# Tuning a minibinder against a staphylococcal peptidase

The target is a trypsin-like serine peptidase from Staphylococcus.

Target sequence: MIAVGRLRYKLGNNKYDSFGSASIINFKGYLFVATAAHCVYDLVTDKMSRDVIFEYTYKGKKLEFEVSTIALPQEWLNSQLLKYDYAFGKINLPTFLIPKAFTPEFNTSLKNLWEGIHISGYQFKLFSSKFEDKQGVINSEYLNSDGLLAMKVNLNSGISGGPWFFKHEDNLKQIGVTSAKIKGFKRYIWAPIWTENTKKLLEELIVSKNDKVIFV

Starting minibinder, 68 residues: DRDRERELFFVVWKRRRKVDGLEIELLDFNFPTFPDERSARAFRRALLRGFDDNFRIEAEIVRAKVRR

All structures and binding effects here are computational predictions, with nothing measured experimentally.

## The binder's strands

The first variant combines R17K and E25Q, and by prediction it should bind less avidly than the starting design. Binder Arg17 donates a hydrogen bond to the backbone of target Gln80, while binder Glu25 pairs backbones with target Lys181 and rests against it. Glutamine removes a negative charge beside that lysine, which may matter, but the variant has no reliable modelled pose and neither change can be singled out.

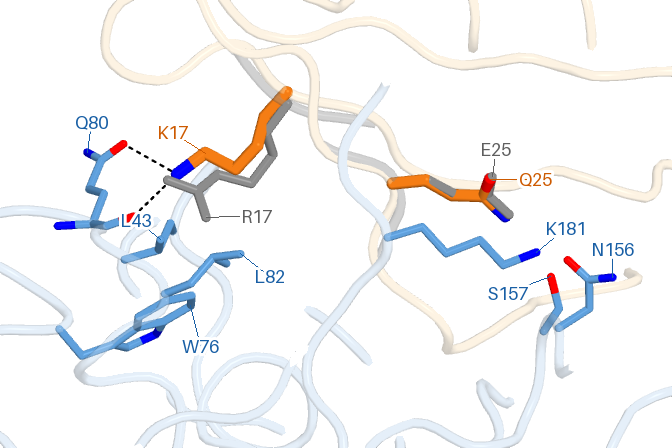
R17K and E25Q near target Gln80 and Lys181, with old side chains gray, new ones orange and target residues blue. Dashes in these pictures mark polar contacts in a single prediction; a bond that most other predictions lack is treated as absent in the text.

From what the model says, F55L likely has little effect on binding. Binder Phe55, in the third strand, covers target Leu43 and Val44, whereas leucine reaches only Val44. A smaller hydrophobic group apparently serves this patch about as well. Phe55 stays.

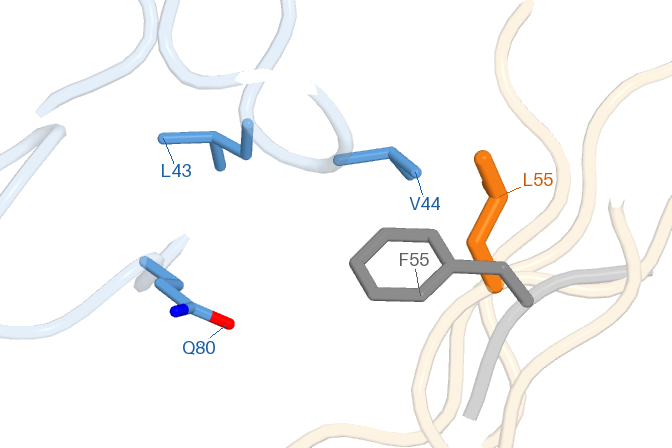
F55L beside target Leu43 and Val44.

Predicted binding strength for the K14M and E23R variant seems lower than for the running best. Binder Lys14 only grazes target Ser157, but binder Glu23 holds target Lys183 through backbone pairing, packing and a salt bridge. The new pose is uncertain. Arginine would put like charges together, a plausible penalty, although K14M could also contribute.

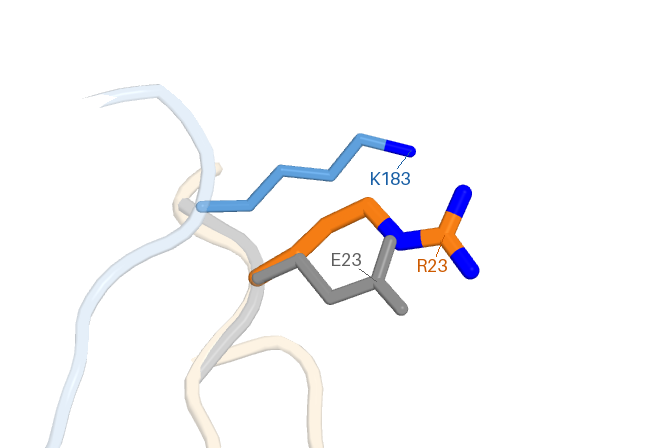
E23R next to target Lys183.

## The active-site loop and the strand leading into it

Here D28M lowers predicted binding. Binder Asp28, in the loop, touches and hydrogen-bonds to target Tyr9, and its backbone bonds to target Ser160. The model cannot place the variant with confidence, but methionine is a poor hydrogen-bond partner, so losing the polar link to the tyrosine is a reasonable explanation.

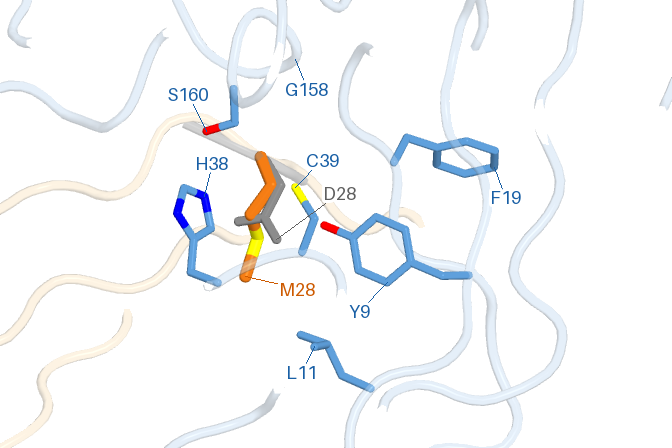
D28M among target Tyr9, His38, Cys39 and Ser160.

The binder with L22P is expected to bind less avidly than the running best, still the starting design. Binder Leu22 lies against target Ile182, and no dependable pose emerges with proline. Proline lacks an amide hydrogen and restricts the backbone, so it may distort the second strand just where it pairs with the target.

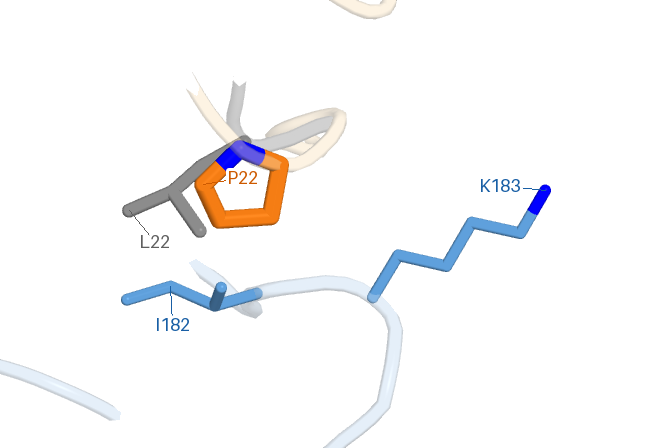
L22P beside target Ile182 and Lys183.

According to the model, F29M likely enhances binding. Binder Phe29 contacts target Phe19, Phe124, Ser157 and Gly158. Methionine keeps the backbone hydrogen bond with Phe19 but nestles against only Phe124 and Ser157. Binder Leu27 also loses its packing with target Ile189, as does binder Asn30 with target Ser18. A flexible chain may fit more comfortably than a rigid ring, though the contacts alone do not explain the gain. This becomes the running best.

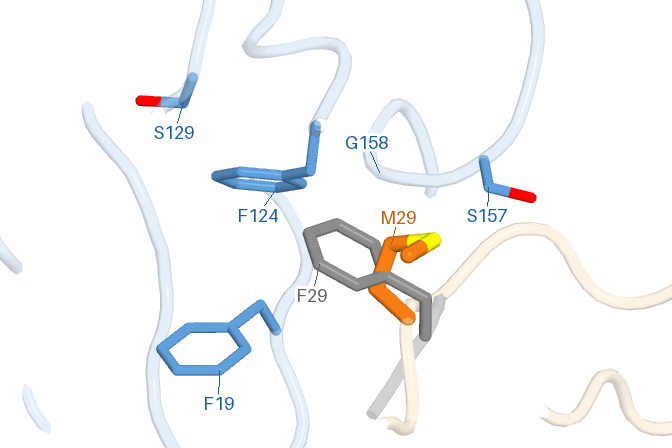
F29M among target Phe19, Phe124, Ser157 and Gly158.

Computed binding strength for the I24V variant seems level with the running best. Both side chains reach from the second strand to target Leu82, so isoleucine's extra carbon appears to add little. Ile24 stays.

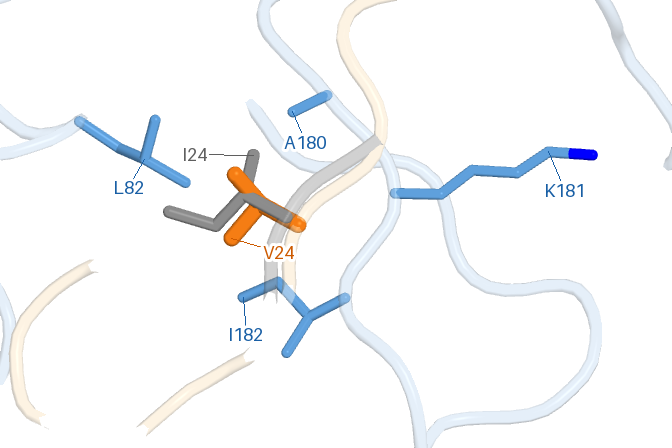
I24V near target Leu82 and Ile182.

Here V19T with N30F sharply lowers predicted binding. Binder Val19 sits against target Leu81, and binder Asn30 hydrogen-bonds to target Ser18. Threonine brings a hydroxyl to a greasy contact, while phenylalanine replaces a polar group with a bulky ring. Either could hurt, and there is no trustworthy pose to help decide. Both are dropped.

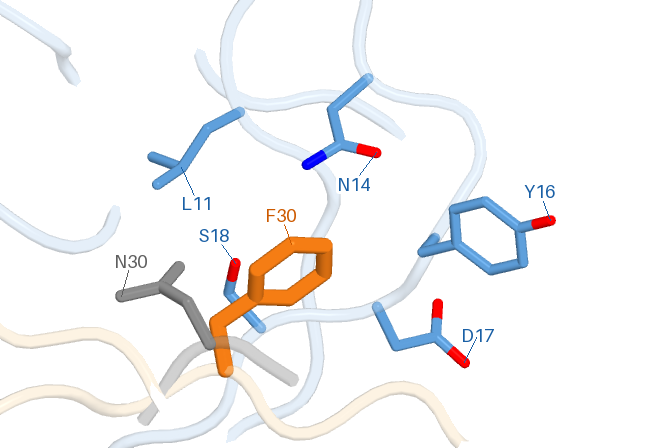
N30F near target Tyr16, Asp17 and Ser18.

## The first strand and the far end of the loop

The binder with R15V should, by prediction, bind less avidly than the running best. Binder Arg15 lies along target Leu11, hydrogen-bonds to the backbone of target His38 and forms a salt bridge with target Asp42. Valine trades all this for a contact with target Val44, while binder Leu27 regains target Ile189. Arginine's reach and charge are probably worth more than that packing, and it stays.

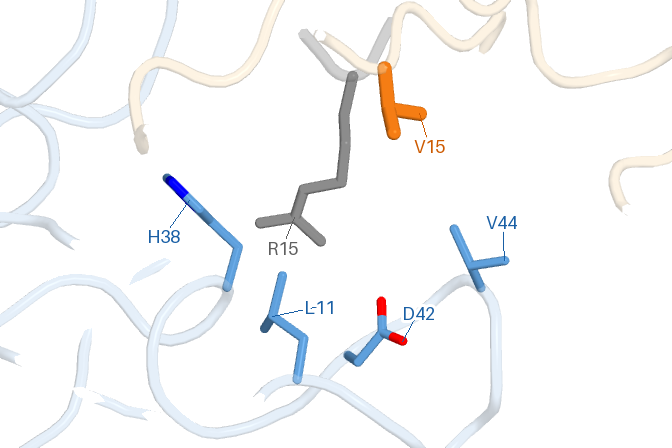
R15V among target Leu11, His38, Asp42 and Val44.

From what the model says, R17P with F31Y likely enhances binding. In the running best, binder Arg17 touches target Leu43 and hydrogen-bonds to target Gln80; proline makes no lasting contact. Binder Tyr31 keeps the phenylalanine's contact with target Phe19 and adds target Phe124. Binder Val19, Ile24 and Glu25 gain packing with target Gln80, Ile182 and Lys181 respectively, while binder Trp13 lets go of target Tyr16. Fuller aromatic packing or resettled strands could explain the result, so neither change gets sole credit. Both carry forward.

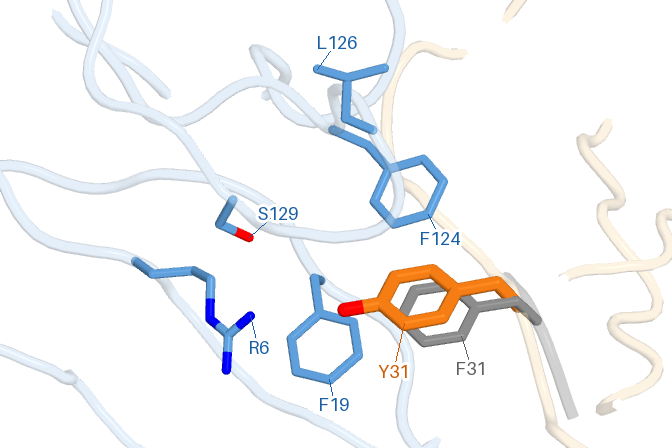
F31Y beside target Phe19 and Phe124.

Modelled binding strength for the E23D and N30S variant seems higher than for the running best. Binder Asp23 retains backbone pairing and packing with target Lys183 but gives up the salt bridge, which therefore looks dispensable. Binder Ser30 preserves the hydrogen bond to target Ser18 and also touches target Tyr16. That tyrosine regains binder Trp13 and loses binder Phe34, and binder Asp28 picks up target Cys39. A small polar residue may suit position 30, although its effect is not isolated. Both changes join the running best.

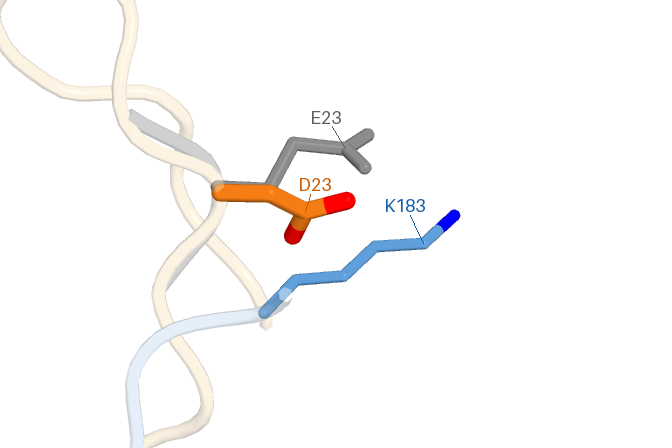
E23D next to target Lys183.

## The rim of the interface

Here D20E with F51R keeps predicted binding about steady. Either acid at binder position 20 leans on target Leu81, while arginine gives up the contact between binder Phe51 and target Val44. That loop contact seems to matter little, unless the changes offset each other. Neither is kept.

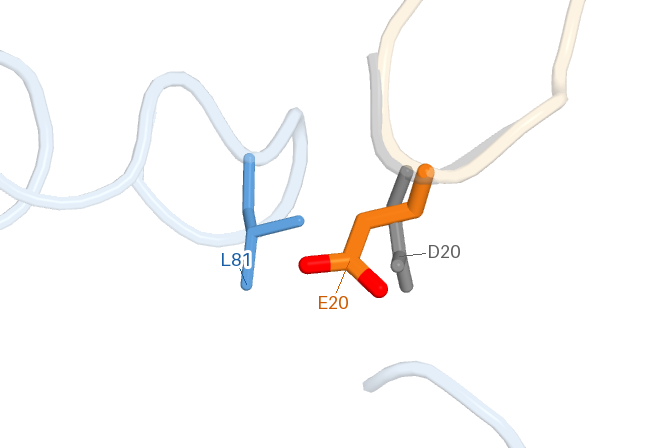
D20E beside target Leu81.

The binder with D20E and G50I is expected to bind far less avidly than the running best. Binder Glu20 now drifts off target Leu81, and helix position 50 has no stable target contact before or after. Binder Arg15 loses its salt bridge to target Asp42 and binder Trp13 leaves target Tyr16, although the active-site loop gains contacts with target Asp17, Ser18 and His38. Since D20E is tolerated alongside F51R, suspicion falls on G50I: a branched side chain in place of glycine may disturb the binder's own fold. Both are discarded.

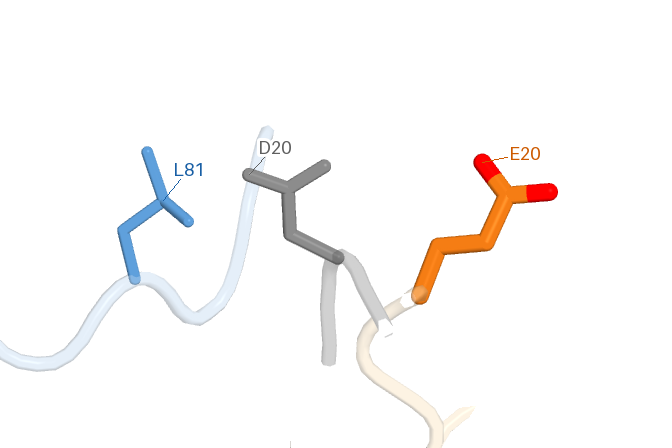
D20E and target Leu81.

The model suggests that P32A likely leaves binding much as it is. Proline and alanine at this loop position both meet target Tyr16, so the ring appears unnecessary. Nearby gains and losses may cancel: binder Tyr31 and Val62 reach target Leu126, for example, while binder Trp13 loses its hydrogen bond to target Tyr16. Pro32 stays.

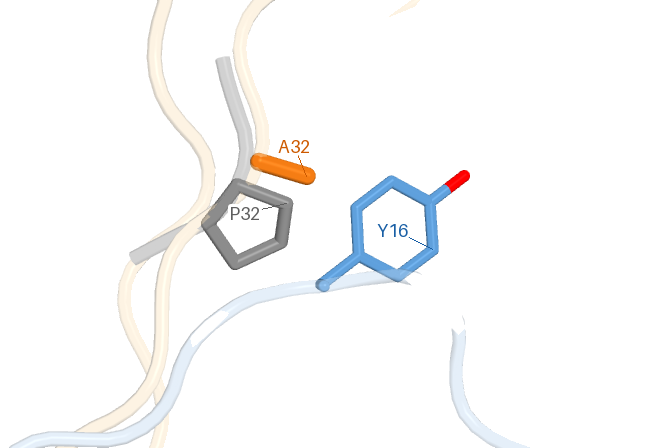
P32A beside target Tyr16.

Predicted binding strength for the P17L and F55L variant seems level with the running best. Binder Leu17 just brushes target Trp76 and Gln80, where proline has no persistent partner, and binder Leu55 only skims target Leu43 and Val44, which phenylalanine covers. Binder Trp13 loses target Tyr16 as binder Phe34 gains it, among other shifts that bring no clear net benefit. Neither change is adopted.

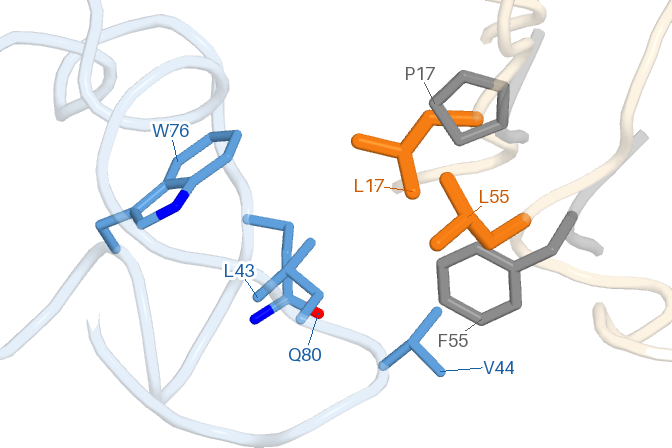
P17L and F55L near target Leu43, Val44, Trp76 and Gln80.

## The whole interface

The best design overall carries R17P, E23D, F29M, N30S and F31Y. It is predicted to bind far better than the start, with a confidently modelled interface.

Final sequence: DRDRERELFFVVWKRRPKVDGLDIELLDMSYPTFPDERSARAFRRALLRGFDDNFRIEAEIVRAKVRR

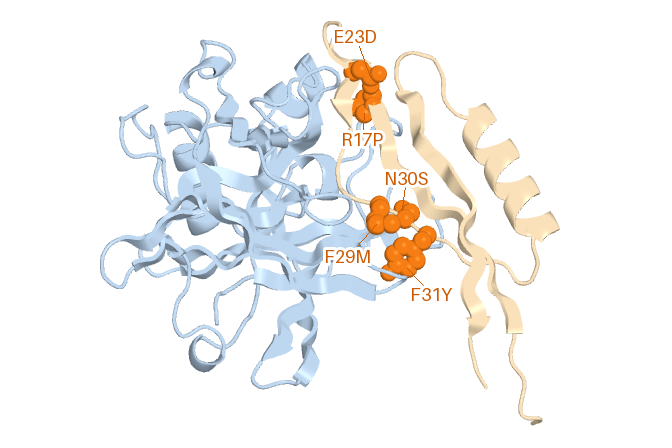
The final complex, with the target pale blue, the binder pale orange and side chains that differ from the start as orange spheres.

The predictions favor a binder whose residues 23 to 29 make backbone hydrogen bonds along the target's cleft, with binder Leu27, never varied here, seated among target Asn156, Ile159, Ser160 and Ala180. Around that core, they favor binder Arg15 reaching target Asp42, binder Asp28 bonding to target Tyr9, and a flexible binder Met29 against target Phe124. Paired changes also support a short acid at binder position 23, a small hydrogen-bonding residue at 30 and tyrosine at 31. Binder positions 24 and 55 accept smaller hydrophobic residues, and 17 need not touch the target.

The predictions argue against proline at binder position 22 and against swapping the charged groups at 15 or 28 for hydrophobic ones. Less certainly, because these changes come in pairs, they disfavor a positive charge at 23, a polar group at 19, and bulk at 30 or 50.